Engineer: The target is the DNA repair protein RadC from Actinomycetota, possibly just one domain of it: MDSEKVPRNGEGKIKYIQKLSLSVLRENTATRYQEISGPEDVYKLPFVQELAFLDRESFICIHLNTKHRAISYEVVSIGSLNSSVVHPREIFKGAILANAAAVILCHNHPSGDPTPSVEDVVVTGRIRDAGKIVGIEVLDHIVVGEKSFASLKEQEWM

The starting minibinder is: SEREEKKKIVKEYFKRLKEAGKELRENGTEEEIEMLKEIVVDFFEDFKEEGLIPISEEELSEFLDELTKN

Folding the sequences together gives this model.
């Protein structure tokens, strides 16, 4: 059981924890969250599809249970994406409170080009290293473009 | 209650961090040890503000001291 936390107020940092309970409870194959077995499964999630329409970069962390099903997600940052803004403590605090077994990172490029930047690769490596230490695996990082995506794991950036 | 359940989750998580610290003390790099120290301190401060503290400040200090290599 989760609680509704008031978003913390801070310059350049807005945090939300979004429950997926309504989607999980629905018995509809088009909206039911299933076991994630590849990056295409992540890309098809409704809240991931919504990233493609944003005019700013939005970085989210998807919380998975031991069966690799999405149970919640958190908006970690809106705006410029760099290692000083997206930090392991922000990622794993939400993941701990969600009782996540693993996480998937996801963000959009408003340009429509999902090609990972150098900064995307660097921040992912830092978060993945911290995940190994804290015992919550980072399975992938998906970059969402206009009608396409890139998987850092498939492209061997992580 | 929800709050009590969250306290249990946070307590279990600090227990896992303590186990990770024992491994890093034996086989970890200085960089990995410093990262764990930062994570532990940051989480303690954040959870303290929310009233979800699972360990005392004394226990925290002992944990951090245990991460120091000879």
């Amino acid at each position: 059981m989760d609680s509704e936390k008031v978003p913390r107020n801070g310059e350049g940092k807005i945090k939300y924890i979004q429950k997926l309970s309504l989607s999980v409870l629905r018995e509809n194959t088009a909206t039911r969250y299933q076991e994630i077995s590849g990056p295409e499964d992540v890309y098809k999630l409704p809240f991931v599809q919504e990233l493609a329409f944003l005019d700013r970069e939005s970085f989210i962390c998807i919380h998975l249970n031991t069966k690799h099903r999405a149970i919640s997600y958190e908006v970690v940052s809106i705006g410029s994406l760099n290692s000083s803004v997206v930090h392991p403590r922000e990622i794993f605090k939400g993941a701990i409170l969600a009782n996540a077994a693993a996480v998937i990172l996801c963000h959009n490029h408003p340009s429509g080009d999902p090609t990972p930047s150098v900064e995307d690769v660097v921040v992912t490596g830092r978060i993945r290293d911290a995940g190994k230490i804290v015992g919550i695996e980072v399975l992938d990082h998906i970059v969402v473009g206009e009608k396409s995506f890139a998987s850092l794991k498939e492209q061997e950036w992580m | 209650s929800e709050r009590e359940e969250k306290k249990k989750i946070v307590k279990e998580y600090f227990k896992r961090l303590k186990e990770a610290g024992k491994e890093l003390r034996e086989n970890g790099t200085e960089e990995e040890i410093e990262m764990l120290k930062e994570i532990v301190v940051d989480f303690f401060e954040d959870f303290k503000e929310e009233g979800l503290i699972p360990i005392s400040e004394e226990e925290l200090s002992e944990f951090l001291d245990e991460l120091t290599k000879n």

Analyst: Every structure and outcome here is a computed prediction, untested by experiment.

Engineer: If we introduce D42N and F43L, should we expect the binder to improve?

Analyst: Yes, improvement is expected, and this becomes the parent sequence. Both sit in the binder's second helix. N42 stays against target R89 without the aspartate's salt bridge, which binder E45 now supplies. The smaller L43 keeps target K93 and I96 but lets go of R89 and F92. This step cannot divide the credit.

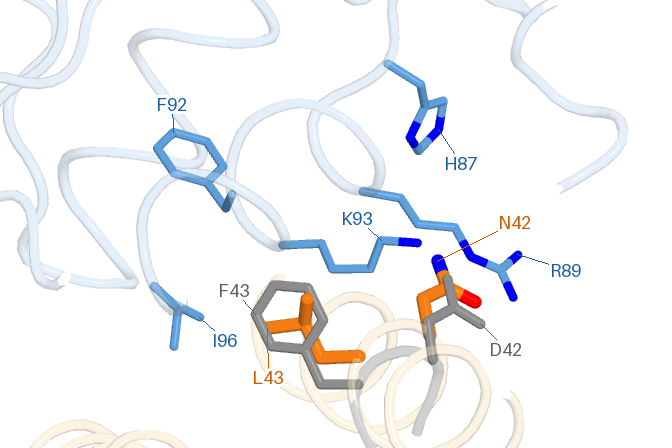
F43L and D42N by target R89, F92, K93 and I96, with old side chains gray, new ones orange and target residues blue. Each close-up shows one of several predicted models, with close polar atoms joined by dashes; the text follows the consensus of the predictions, so the two can differ.

Engineer: What happens to binding with E19V and A20R?

Analyst: It probably improves, and both are carried forward. In the first helix, A20 only grazes target I133, whereas R20 reaches far enough to hydrogen-bond to the backbone of target K132 and I133. That plausibly helps, even as binder E45 loses its salt bridge. Position 19 has no steady contact either way, but its effect is not isolated.

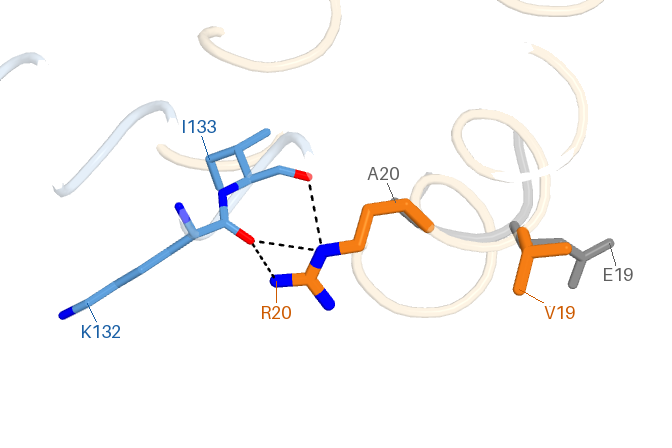
A20R and E19V, with target K132 and I133.

Engineer: Is Y13I with L24M a favourable change?

Analyst: No, it is predicted to be very unfavourable, so the parent stays. In the first helix, Y13 rests against target I96 and I136 and hydrogen-bonds to the V134 backbone, while binder L24 meets target I133. The variant cannot be placed reliably, so there are no new contacts to interpret.

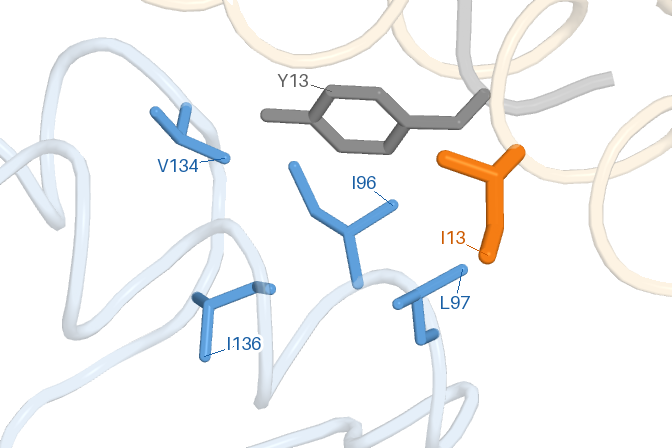
Y13I with target I96, L97, V134 and I136.

Engineer: Tighter or looser binding after Y13V and R20Y?

Analyst: Much looser, by prediction, and both are dropped. V13 keeps only target I96, and Y20 lies against target I133 without arginine's backbone hydrogen bonds. Binder L17, E32 and I39 also lose contacts with target I133 or V134. Gains along the first helix apparently cannot offset a weaker hold on that hydrophobic patch.

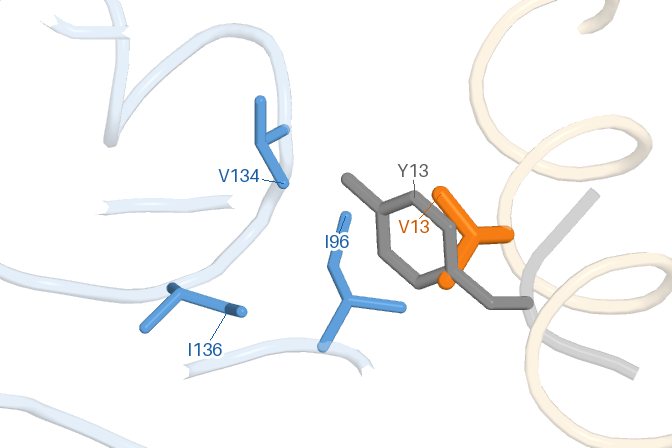
Y13V with target I96, V134 and I136.

Engineer: Is the interaction likely to be reinforced by E5R?

Analyst: No, it is likely left as is, and the parent stands. The charge reverses early in the first helix, where neither side chain steadily touches the target.

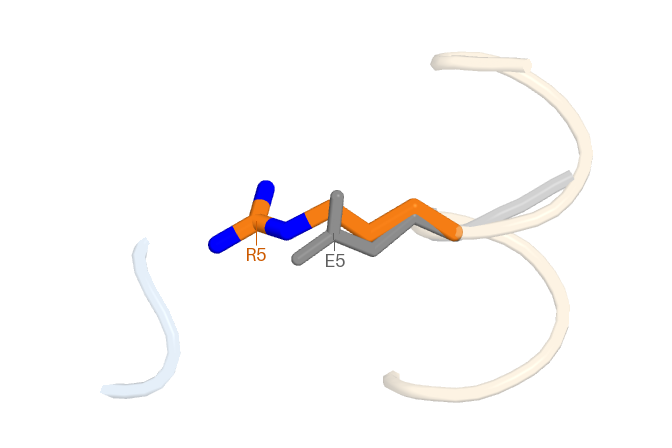
E5R, with no target residue close enough to draw.

Engineer: Rate I9M with N42S as a modification.

Analyst: Very harmful, most likely, so neither is kept. Binder I9 sits against target N99, in a loop, while the more flexible methionine only brushes I96, L97 and N99. The shorter S42 still meets target R89. Looser packing at either site could be responsible.

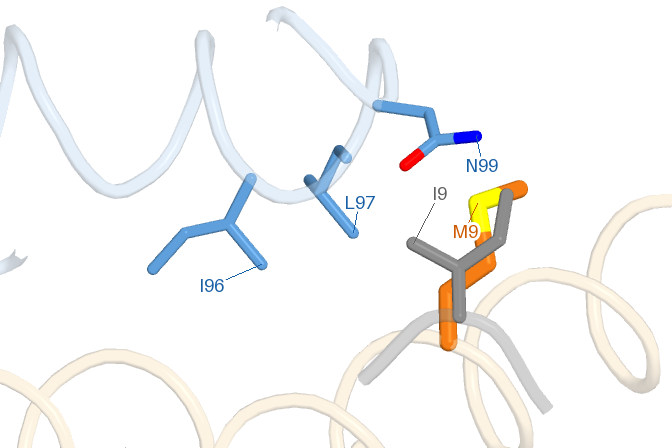
I9M with target I96, L97 and N99.

Engineer: Should we expect the binder to improve with Y13N?

Analyst: Yes, improvement is expected, and it joins the parent sequence. Asparagine gives up tyrosine's contacts with target V134 and I136, keeps I96, and hydrogen-bonds to N99. Binder R16 now bonds to N99 too. A small amide seems well suited to pairing with this polar loop residue beside the hydrophobic patch.

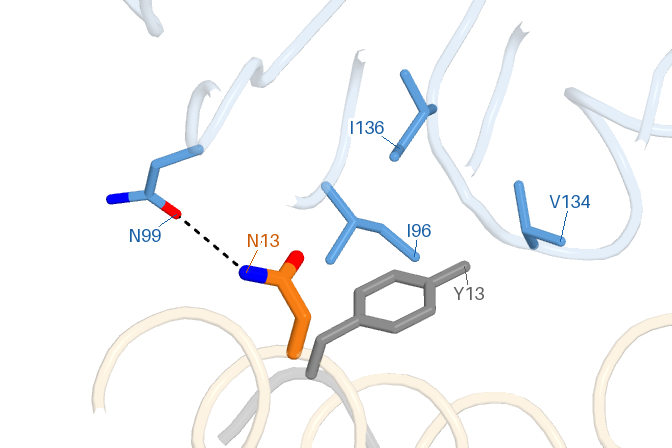
Y13N with target I96, N99, V134 and I136.

Engineer: What happens when the binder carries I39L and D46N?

Analyst: Binding probably deteriorates sharply, and both are discarded. In the second helix, L39 keeps target V134 but trades I133 for P88. N46 stays against target K93 and escapes a like charge at E90, but forfeits the salt bridge to R89. Binder N13 and R16 also lose their bonds to target N99. Altered shape, lost charge or both may be to blame.

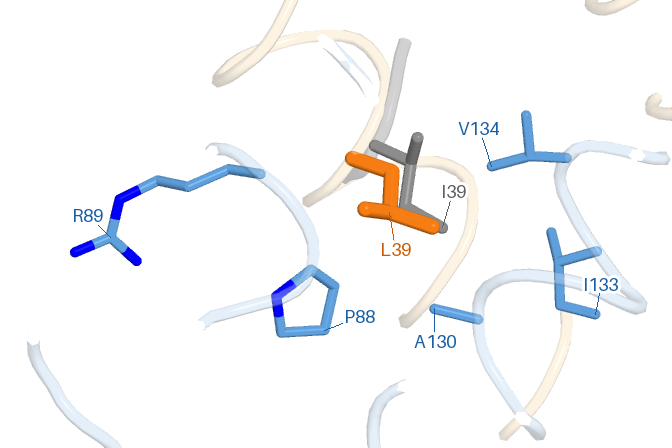
I39L with target P88, R89, A130, I133 and V134.

Engineer: Would E2D with F47I be favourable?

Analyst: No, the prediction is unfavourable, and the parent remains. Position 2 makes no steady contact. F47, in the second helix, spans target K93, I96 and L97, whereas isoleucine just skims L97. The binder shifts, finding some new contacts but breaking the links from its R16 to target N99 and its D46 to target R89. Losing the broad ring is the likelier cause, though it is not isolated.

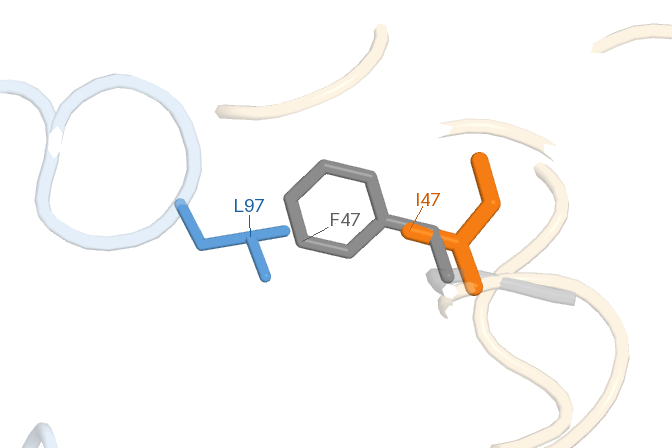
F47I by target L97, with the old binder laid onto the new pose.

Engineer: Tighter or looser after R20I and L52T?

Analyst: Neither, really, in the prediction, so the parent stays. I20 keeps target V134 but cannot make arginine's backbone hydrogen bonds. T52, in a binder loop, loses a faint touch on target L97. The binder repositions and loses several other contacts, while its R16, M35 and E38 find the target's V134 backbone, P88 and R89, respectively. Those gains may compensate.

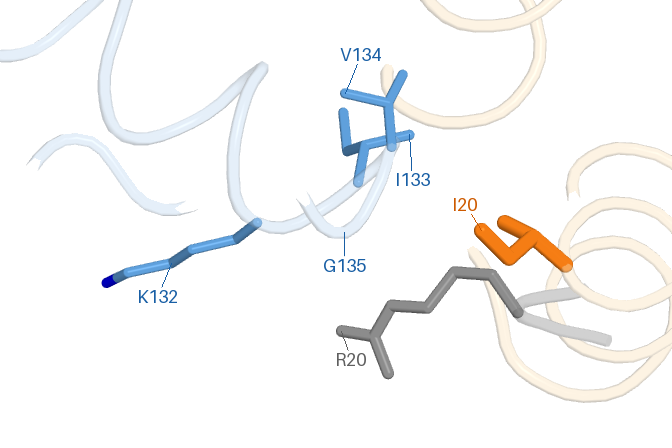
R20I with target K132, I133, V134 and G135.

Engineer: Is R20H likely to reinforce the interaction?

Analyst: No, it likely undermines it, and R20 stays. Histidine keeps the backbone bonds to target K132 and I133 and the V134 contact, and adds G135. The contacts do not explain the decline.

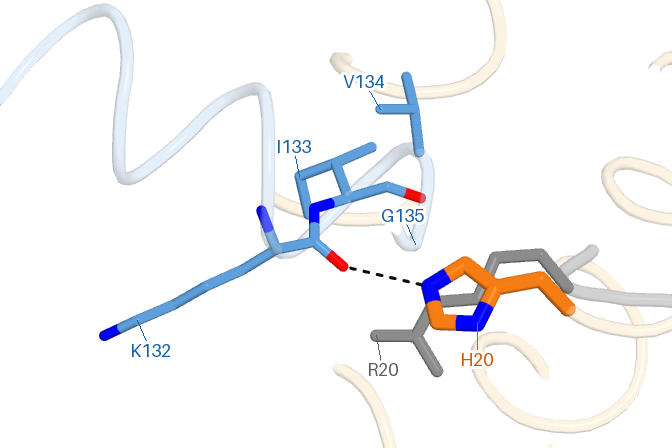
R20H with target K132, I133, V134 and G135.

Engineer: How would you rate I9T?

Analyst: Neutral, most likely, and it is not adopted. Threonine, branched like isoleucine, still rests against target N99, suggesting that this spot tolerates some polarity.

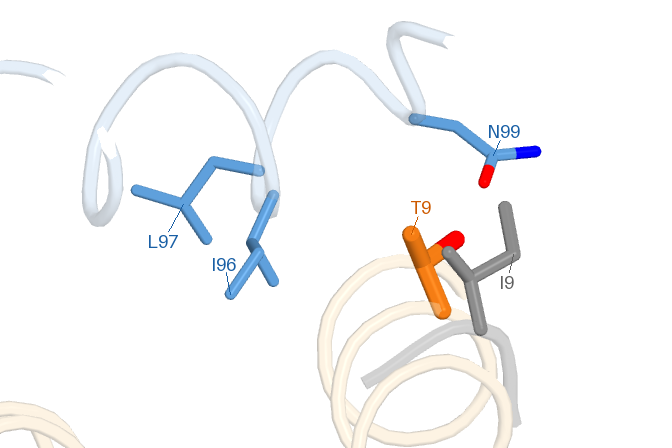
I9T with target I96, L97 and N99.

Engineer: If we introduce N42L, should we expect improvement?

Analyst: No, expect a decline, so N42 remains. Leucine still meets target R89, but neighbouring binder L43 loses target I96. A hydrophobic group may suit this charged surface less well than an amide.

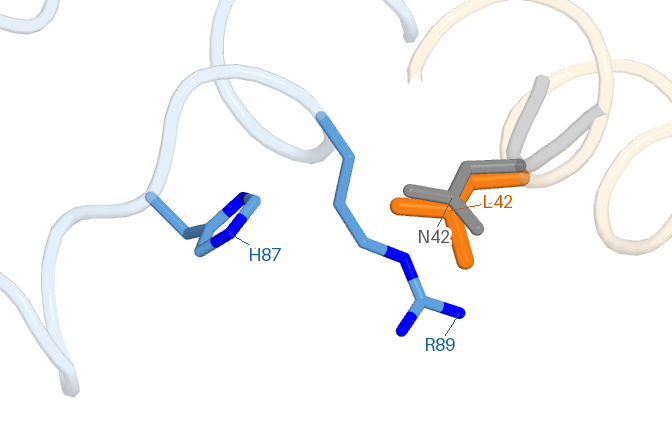
N42L with target H87 and R89.

Engineer: What do R20S and L24S do to binding?

Analyst: It probably deteriorates badly, and neither is kept. S20 loses the backbone bonds and only grazes target I133, V134 and G135. Position 24 touches I133 lightly either way. The binder shifts, its L43 leaves target I96, and its D46 switches salt bridges from target R89 to K93. The serines may be too small to support this end of the interface.

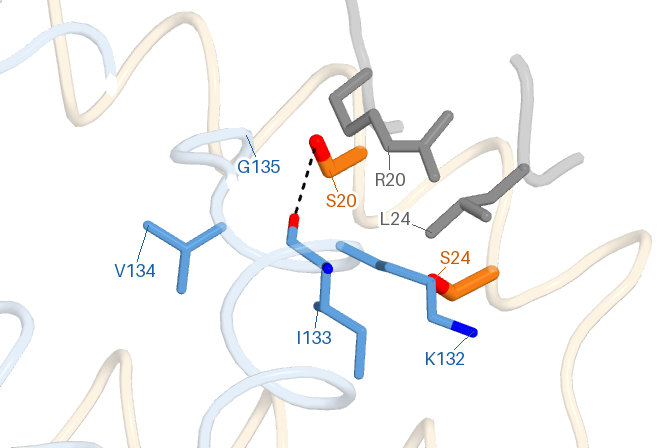
R20S and L24S with target K132, I133, V134 and G135.

Engineer: Is E32M with N42E favourable?

Analyst: No, it is predicted to be strongly unfavourable, leaving the parent unchanged. These second-helix positions keep their respective partners, target I133 and R89, and binder L36 even gains target V134. Glutamate forms no salt bridge with R89, but the contacts do not account for so large a drop.

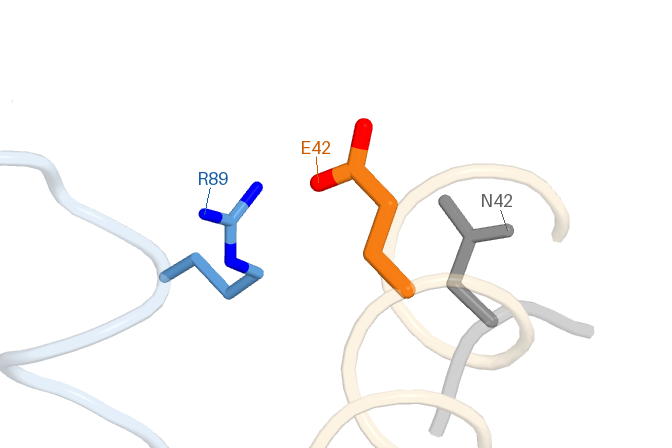
N42E with target R89.

Engineer: Tighter or looser with E5R on the present parent?

Analyst: Looser, as modelled, so it is not taken up here. Position 5 still has no steady target contact, and nothing at the interface explains why this differs from its neutral result before Y13N.

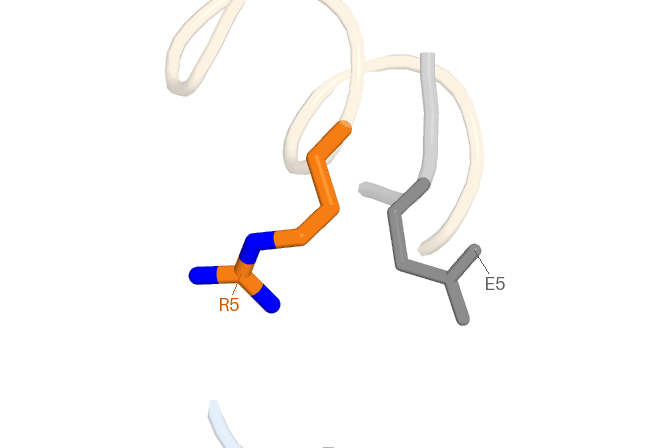
E5R, with no target residue near enough to show.

Engineer: Is the interaction likely to be reinforced by N13Q?

Analyst: No, it is likely undermined severely, and N13 stays. Glutamine keeps both the contact with target I96 and the hydrogen bond to N99. Its extra length might strain that arrangement, but the contacts themselves offer no explanation.

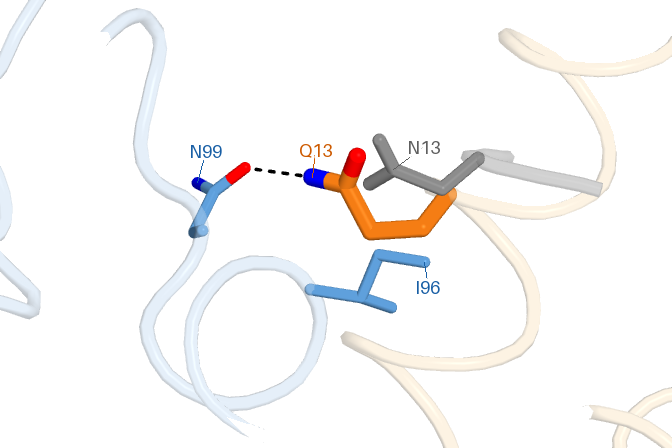
N13Q with target I96 and N99.

Engineer: Rate N42D, a return to the starting residue.

Analyst: Harmful, most likely, so the parent holds. Aspartate touches target R89 without regaining its salt bridge, and binder L43 loses target I96. Binder D46 already pairs with R89, so another acid may add little. This supports a contribution from D42N in the first step, although the background has changed.

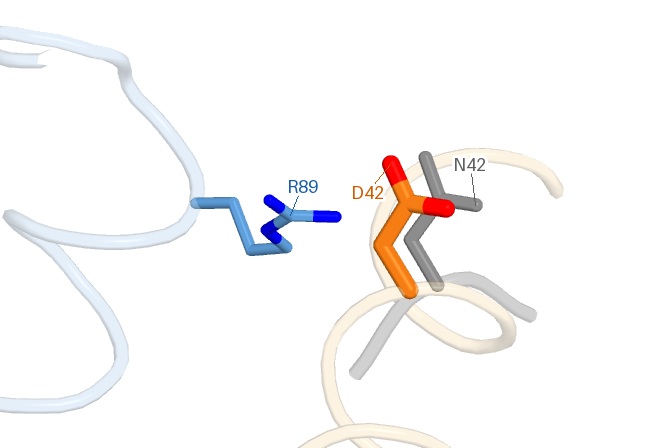
N42D with target R89.

Engineer: Should we expect improvement from E5R together with L36F?

Analyst: Yes, improvement is expected, and both enter the parent sequence. R5 still has no steady contact. In the second helix, F36 meets target I133 as leucine does, perhaps covering it more fully. Since E5R alone is predicted to hurt this same parent, the ring is the likelier source of the gain, though L36F never appears alone.

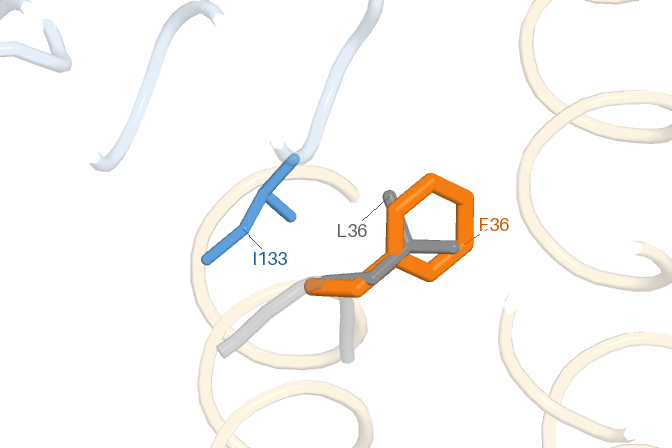
L36F with target I133.

Engineer: Which design is best overall?

Analyst: That last one, carrying E5R, Y13N, E19V, A20R, L36F, D42N and F43L. It is predicted to bind far better than the start, with a confidently modelled interface: SERERKKKIVKENFKRLKVRGKELRENGTEEEIEMFKEIVVNLFEDFKEEGLIPISEEELSEFLDELTKN

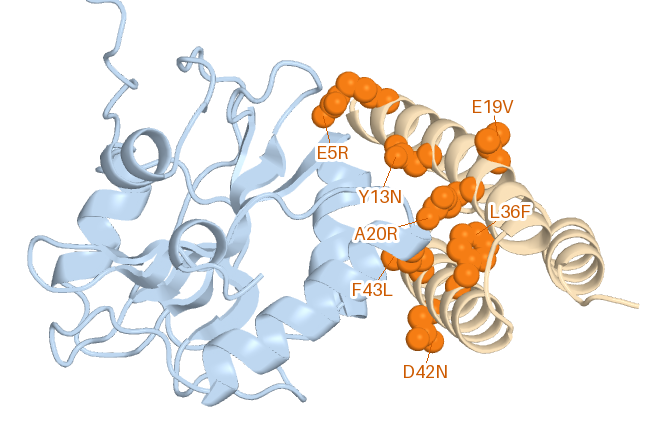
The final complex, with the target pale blue, the binder pale orange and side chains that differ from the start as orange spheres.

Engineer: What does this target want from a binder?

Analyst: The predictions favour hydrophobic cover with well-fitted polar groups around it. Binder L17, M35, F36 and I39 cover the target patch of A130, I133 and V134, while L43 and the F47 ring lie along target K93 and I96, with F47 reaching L97.

At target N99, they favour asparagine at binder position 13, supported by R16, with isoleucine or threonine at 9. Arginine at 20 suits the backbone of target K132 and I133, though isoleucine with L52T does about as well. At target R89, they favour a neutral asparagine at binder 42 beside an aspartate at 46.

They argue against glutamine at 13, histidine at 20, and leucine or aspartate at 42. With less certainty, because the replacements come in pairs, they also discourage isoleucine or valine at 13, methionine at 9, serines at 20 and 24, serine or glutamate at 42, leucine at 39, and removing the charge at 46 or the ring at 47.